Scientist: The target is a two-component system response regulator from Sphingomonas oleivorans: MVIAIVDDDKAVLDAMSSFIRSLGYRVRTFQSGKAFLDHEGIGEIACLFTDIQMPGLSGFELHDIVRLNRPAIPVVLMTALADASVRARALSSGARCFLEKPIAGREIMNCLSGIFDA

The starting nanobody, numbered sequentially along its chain, is: QVQLVESGGGLVQAGGSLRLSCAASGRTGNILVVGWFRQAPGKEREIVGAILIDTGKAYYADSVRGRVTISRDYAQNTVYLQMNSLKPEDTAVYYCAAVDSDDDSGPGYAGRWRYWGQGTQVTVSS

The two are predicted to dock like this:
């Protein structure tokens, strides 16, 4: 199973990638939504973690586009800046999980368990 | 700032074809993605497809896959939605929208598709 992580912060990518790999998943990381969309292996992605607040394509716009080709793909939204309006939008977006940074390993595990153990 | 104008809507019989255009003007050099959306009477607006401007790679909703093609004319700053084998269910107002590389995003900005056209009506008669 390949998990994709999209975040413009490389430190976040490295930390999350290391943790998710430790759970037994393969991981691919991308520093922008555009870089993810340019990737030829989108069909192999079992779950997409994406930051909401990014330059260019936001996590919400990325979600809209990805679901065109993969309507059932599990998407997990992440943010450091979760005011009430962002939280409400994330919950109504169809995302499988909404995680507020800093993200604890237990939150990642619970989210992935809910997606793959169903 | 970018302005988008849709054109090409109209009345067409089921099984027919129609080509919509989305003409962009203003600071178009920073546009990353153009999306096509539609809103049928009594329904929420839904994305139909999208195209990456630099590569021409396009994405399509299942409801229209195989019947539509999104393309761009880089020189004319125009994106097209070619619709074939039209069904009455395709009746809607069609909008184009764009995401640019502008980095003035703040809390709450993300995910709004920054620029929108006014829409063009497509009506498919049975």
């Amino acid at each position: 199973m390949v998990i994709a992580i999209v975040d413009d912060d490389k430190a976040v990518l490295d930390a999350m990638s290391s943790f998710i790999r430790s759970l037994g998943y393969r991981v691919r990381t991308f520093q922008s939504g555009k870089a993810f969309l340019d990737h030829e292996g989108i069909g192999e992605i079992a779950c997409l973690f994406t930051d909401i607040q990014m330059p260019g394509l936001s996590g919400f716009e990325l979600h809209d586009i990805v679901r065109l080709n993969r309507p059932a793909i599990p998407v997990v939204l992440m943010t450091a800046l979760a005011d009430a309006s962002v939280r409400a939008r994330a919950l109504s977006s169809g995302a499988r999980c909404f995680l507020e940074k800093p993200i604890a390993g237990r939150e990642i595990m619970n989210c992935l368990s809910g997606i793959f153990d169903a | 700032q970018v302005q988008l104008v849709e054109s090409g809507g109209g009345l067409v019989q089921a099984g027919g074809s129609l080509r919509l255009s989305c003409a962009a003007s203003g600071r178009t050099g920073n546009i990353l993605v153009v999306g096509w959306f539609r809103q049928a009477p009594g329904k929420e607006r839904e994305i139909v497809g999208a195209i990456l401007i630099d590569t021409g790679k396009a994405y399509y909703a299942d409801s229209v896959r195989g019947r539509v093609t999104i393309s761009r004319d880089y020189a004319q700053n125009t994106v097209y939605l070619q619709m074939n084998s039209l069904k009455p269910e395709d009746t809607a107002v069609y909008y184009c929208a764009a995401v640019d590389s502008d980095d003035d995003s703040g809390p709450g900005y993300a995910g709004r598709w920054r620029y929108w056209g006014q829409g063009t009506q497509v009506t498919v008669s049975s």

Colleague: All structures and outcomes discussed here are computed predictions, unverified by measurement.

Scientist: How would S105Y/G111H change the interaction with the target?

Colleague: It is predicted to weaken it. In the binder's CDR3, Gly111 hydrogen-bonds through its backbone to target Ser58 and Arg89, while histidine keeps only the Ser58 bond. Position 105 makes no lasting contact either way. The lost bond may matter, but neither substitution is tested alone.

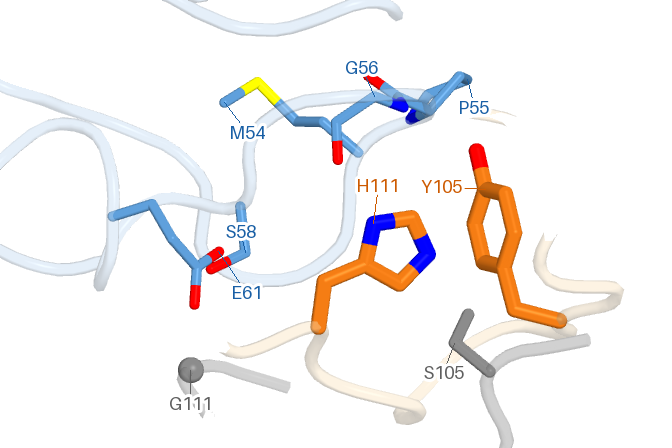
S105Y/G111H near target Met54, Pro55, Gly56, Ser58 and Glu61, with old side chains gray, new ones orange and target residues blue. Only one of the repeated predictions is pictured each time, with dashes for its possible hydrogen bonds; only those that persist from model to model count as bonds in the text.

Scientist: Does D102N improve recognition of the target?

Colleague: Yes, predicted recognition improves, and this becomes the parent sequence. Asp102 in CDR3 only grazes target Gly56, whereas asparagine forms a backbone-to-backbone hydrogen bond with it. Removing the charge may let the loop settle closer.

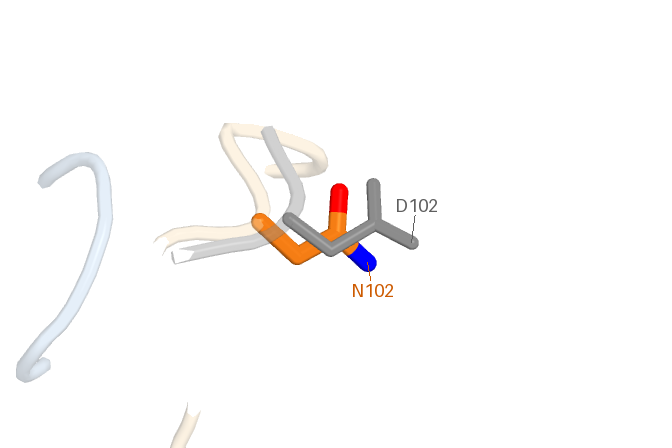
D102N, with no target residue near enough to be drawn.

Scientist: Is binding preserved in the Y59H/V99I variant?

Colleague: No, predicted binding is greatly reduced. Tyr59 in CDR2 bonds to the backbone of target Leu37 and rests against Ile65, Leu68 and Asn69, while Val99 in CDR3 meets target Leu57 and Glu61. The variant docks differently, with His59 near target Leu23 and Tyr25, and Ile99 against target Phe19. One or both original side chains probably anchor the usual pose.

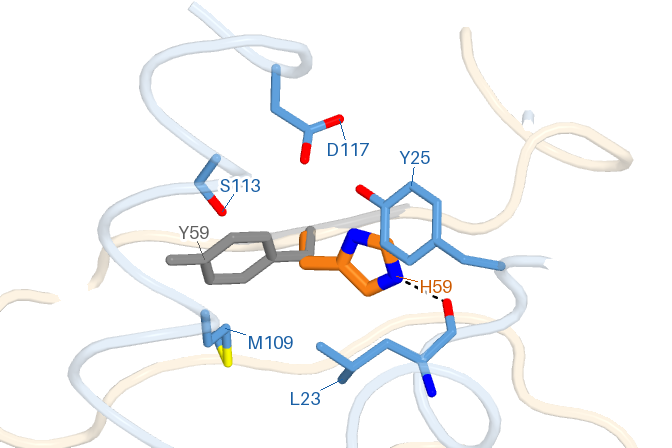
Y59H with target Leu23, Tyr25, Met109 and Asp117.

Scientist: Would ordering S101E/D103S give me a better binder than I have now?

Colleague: Yes, a better binder is expected, so both CDR3 substitutions carry forward. Position 103 trades contact with target Pro55 for packing and a backbone bond with Gly56, which position 101 still only brushes. The binder's Lys57 and Asn102 lose their hydrogen bonds, but its framework Asp62 gains a salt bridge to target Arg70. The benefit may come from this wider adjustment.

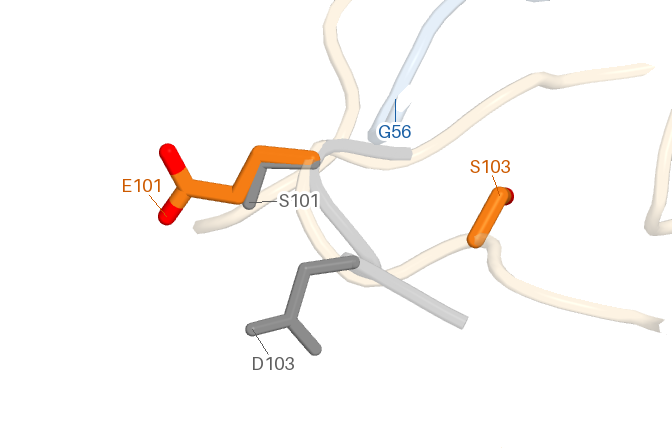
S101E/D103S beside target Gly56.

Scientist: Is the V33T version a better binder than the parent sequence?

Colleague: No, it is predicted to be far poorer. Val33 in CDR1 sits against target Leu57 and Ile65, and with threonine no reliable pose emerges. The two side chains are similar in size, so the likely problem is burying a hydroxyl against a hydrophobic patch.

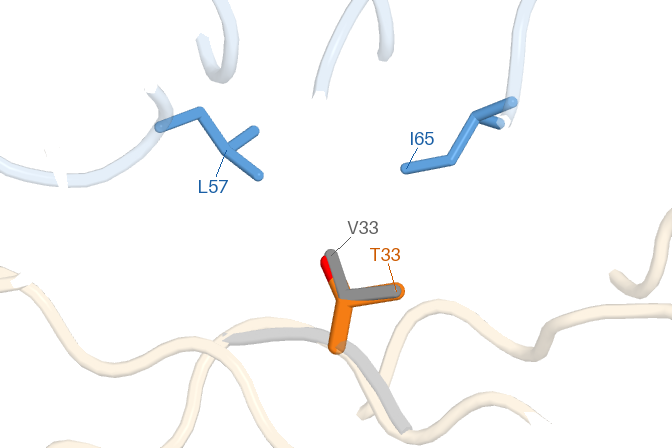
V33T overlaid on the parent pose, with target Leu57 and Ile65.

Scientist: How would E101D/A110S change the interaction?

Colleague: It likely wouldn't change it, according to the predictions, so the parent sequence stays. In CDR3, either acid at 101 just skims target Gly56. Ala110 lightly touches target Ile52, Gln53, Ser58 and Phe60, while serine makes a backbone bond to target Arg89, with no net benefit.

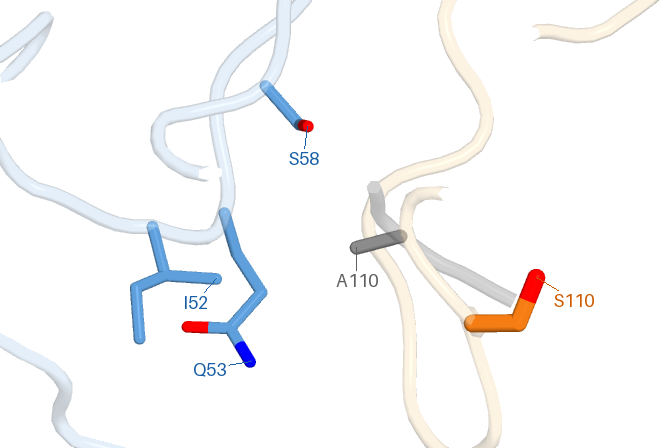
A110S with target Ile52, Gln53 and Ser58.

Scientist: Does D54N/G111F/R112T confer improved recognition?

Colleague: No, modelled recognition worsens sharply. Position 54 in CDR2 loses its salt bridge to target Lys34, and 111 in CDR3 loses its backbone bonds to target Ser58 and Arg89. Binder Asp62 also loses its bridge. Thr112 lies against target Phe60 and Glu61, where arginine hardly touches, but that apparently cannot compensate.

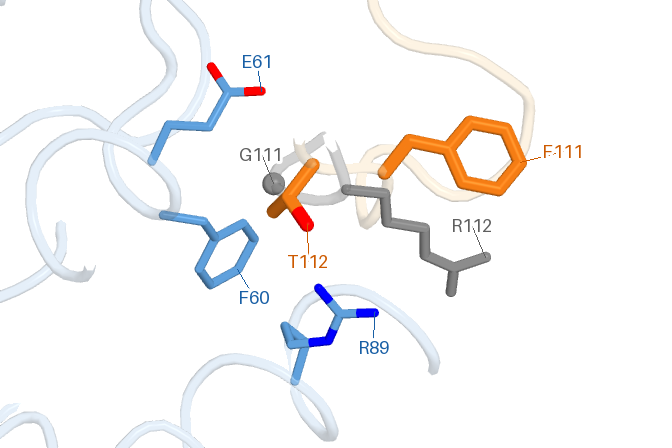
G111F/R112T with target Phe60, Glu61 and Arg89.

Scientist: Is binding preserved with A50N/D54N?

Colleague: No, computed binding falls steeply, and the variant has no dependable pose. In the parent's CDR2, Ala50 lies just beside target Ile65 and Leu68, and Asp54 pairs with target Lys34. A larger polar group by that hydrophobic patch, the missing charge, or both could be responsible.

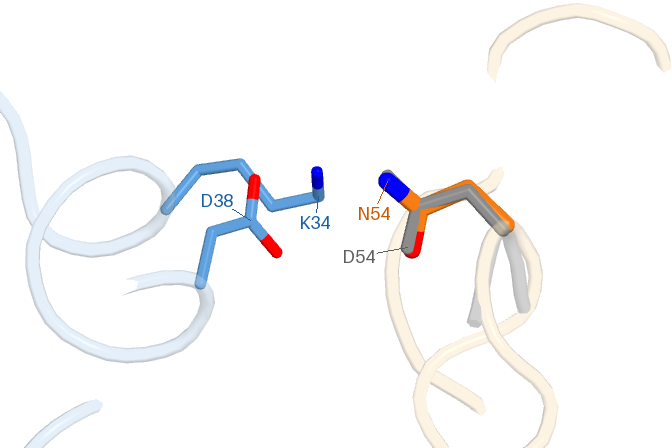
D54N overlaid on the parent pose, with target Lys34 and Asp38.

Scientist: Would ordering T55V/G108M/R112K get me a better binder?

Colleague: No, a much worse one is predicted. Local contacts explain little: 55 in CDR2 still grazes target Asp38, and in CDR3, 108 has no stable partner and 112 stays peripheral. Elsewhere, binder Lys57 and Tyr59 gain bonds to target Leu37, but framework Ile47 and Asp62 lose target Asp64 and Arg70, respectively.

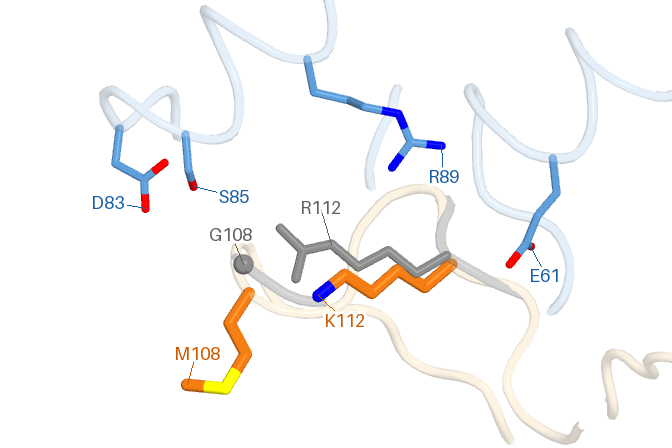
G108M/R112K with target Glu61, Asp83, Ser85 and Arg89.

Scientist: Does the P107F/A110Y version bind better than the parent sequence?

Colleague: No, it is a poorer binder in the model. In CDR3, Tyr110 gains packing against target Gln53 and Phe60 and a backbone bond to Arg89, but Phe107 loses proline's faint contacts. Binder Asp62 again loses its bridge. Added bulk or the loss of proline's rigidity may shift the fit.

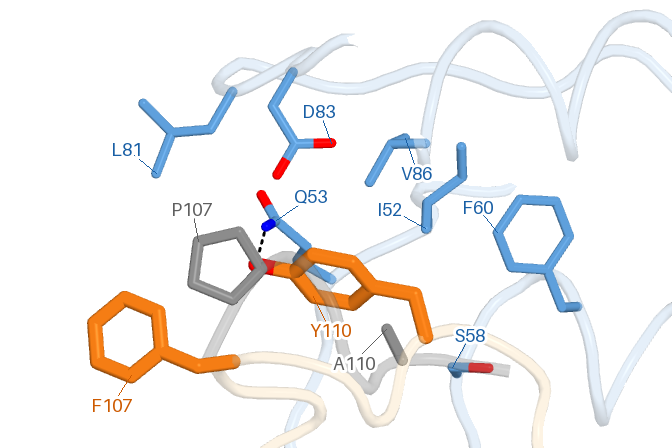
P107F/A110Y with target Gln53, Phe60, Leu81 and Val86.

Scientist: What would K57R/P107S/G111A do to the interaction?

Colleague: It is expected to leave it about the same, so the parent sequence stays. Arg57 in CDR2 bonds to the backbone of target Leu37, whereas lysine only brushes target Ile42. In CDR3, 107 loses its light contacts and 111 its backbone bonds, while Tyr109 gains packing with target Gln53 and Arg112 a salt bridge to target Asp64. Gains and losses may cancel.

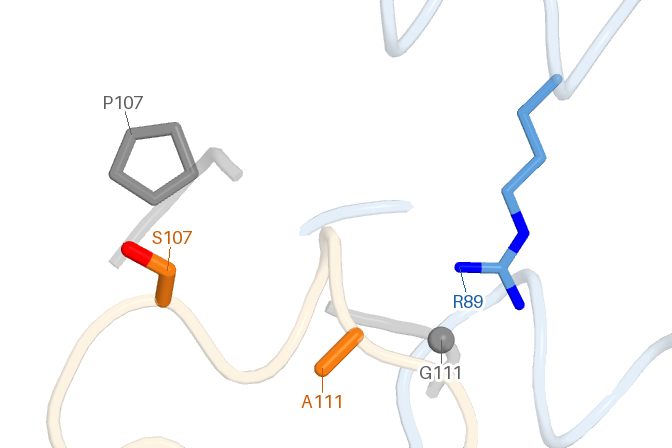
P107S/G111A with target Arg89.

Scientist: Does T55S/N102D/D104S improve recognition?

Colleague: Yes, predicted recognition improves, making this the parent sequence. Ser55 in CDR2 turns a glancing contact with target Asp38 into a hydrogen bond. In CDR3, the previously unengaged position 104 bonds to the backbone of target Met54, while 102 has no steady partner before or after. Binder Leu32, Ala50 and Leu52 also gain packing. The small hydroxyl side chains plausibly help, though neither is tested alone.

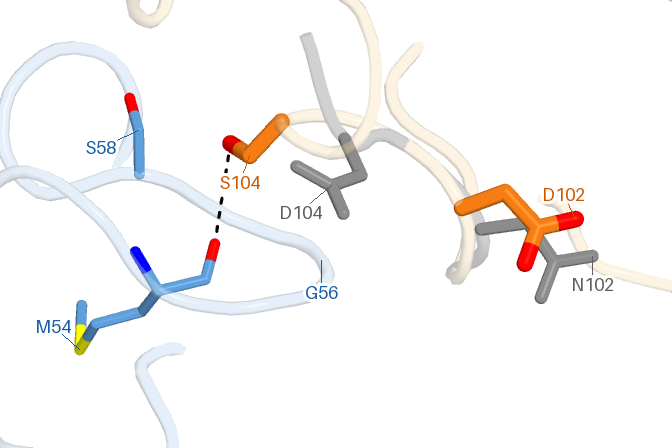
N102D/D104S with target Met54, Gly56 and Ser58.

Scientist: Is binding preserved in the S104W variant?

Colleague: No, it is predicted to drop greatly. Tryptophan lies against target Met54 and Pro55 but gives up serine's hydrogen bond, and binder Asp62 loses target Arg70. This CDR3 site seems to suit a small hydrogen-bond partner better than a large ring.

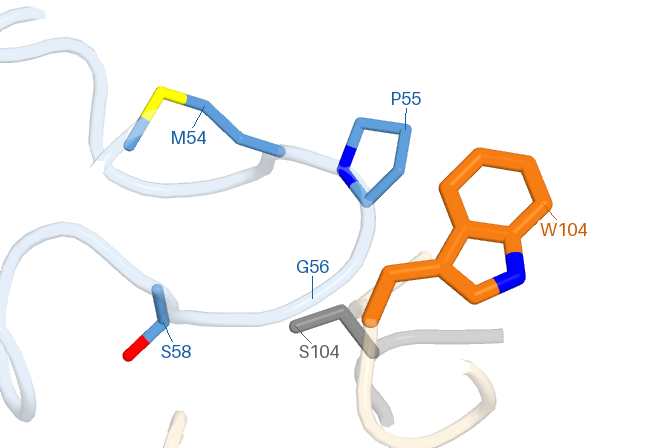
S104W with target Met54, Pro55, Gly56 and Ser58.

Scientist: Would ordering K57V give me a better binder?

Colleague: No, a far worse one is expected. In the current parent, Lys57 bonds to the backbone of target Leu37. Valine, short and nonpolar, makes no lasting contact, and binder Ala50, Leu52 and Asp62 lose contacts too. A long hydrogen-bond donor may help seat CDR2.

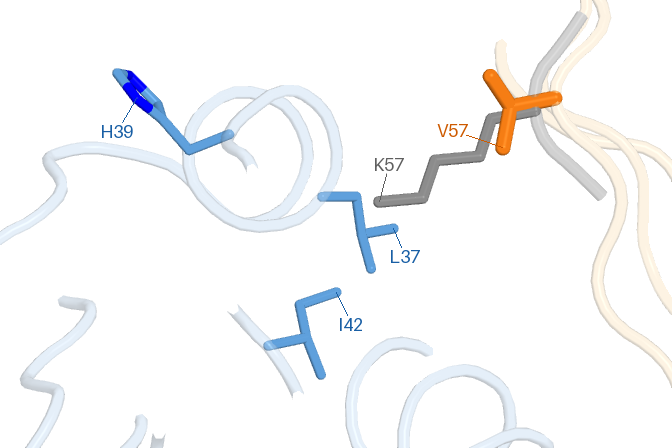
K57V with target Leu37, His39 and Ile42.

Scientist: Is the L52F version a better binder than the parent sequence?

Colleague: No, it is computed to be much poorer. Leu52 in CDR2 fits against target Leu37 and Asp38. Phenylalanine reaches target Lys34, Leu37 and Leu57, but binder Val33 and Ala50 lose target Ile65, and binder Leu32 loses target Lys34. The ring probably pushes its neighbors off the surface.

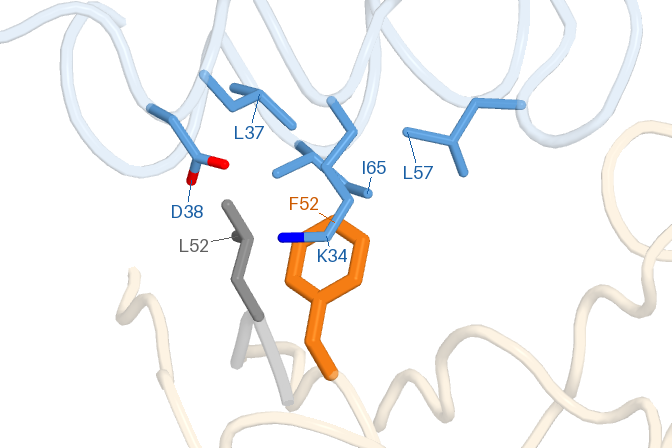
L52F with target Lys34, Leu37, Asp38, Leu57 and Ile65.

Scientist: Which design is best overall?

Colleague: The one from the T55S/N102D/D104S step, predicted to bind far better than the start. With position 102 back to aspartate, it carries T55S/S101E/D103S/D104S: QVQLVESGGGLVQAGGSLRLSCAASGRTGNILVVGWFRQAPGKEREIVGAILIDSGKAYYADSVRGRVTISRDYAQNTVYLQMNSLKPEDTAVYYCAAVDEDSSSGPGYAGRWRYWGQGTQVTVSS

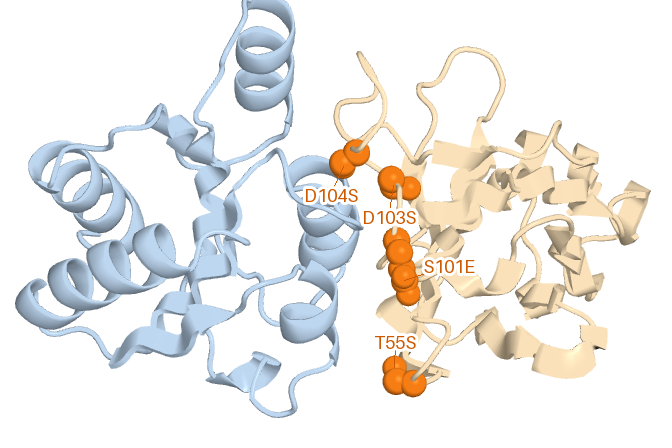
The final complex, with the target pale blue, the binder pale orange and side chains that differ from the start as orange spheres.

Scientist: What does this target want from a binder?

Colleague: The predictions favor a closely fitted hydrophobic core, with binder Val33, Ile47, Ala50, Leu52, Tyr59, Val99 and Trp113 covering target Leu37, Leu57, Ile65 and Leu68. Around it, they favor an acid at binder 54 for target Lys34, a long donor at 57 for the backbone of target Leu37, and serines at 55, 103 and 104, near target Asp38 and the loop from Met54 to Gly56. Several of these preferences rest on combined substitutions.

They disfavor a polar group at binder 33, large rings at 52 or 104, and a short nonpolar residue at 57. Variants with bulky residues at 111 also fare worse, as do those that lose the salt bridge from binder Asp62 to target Arg70.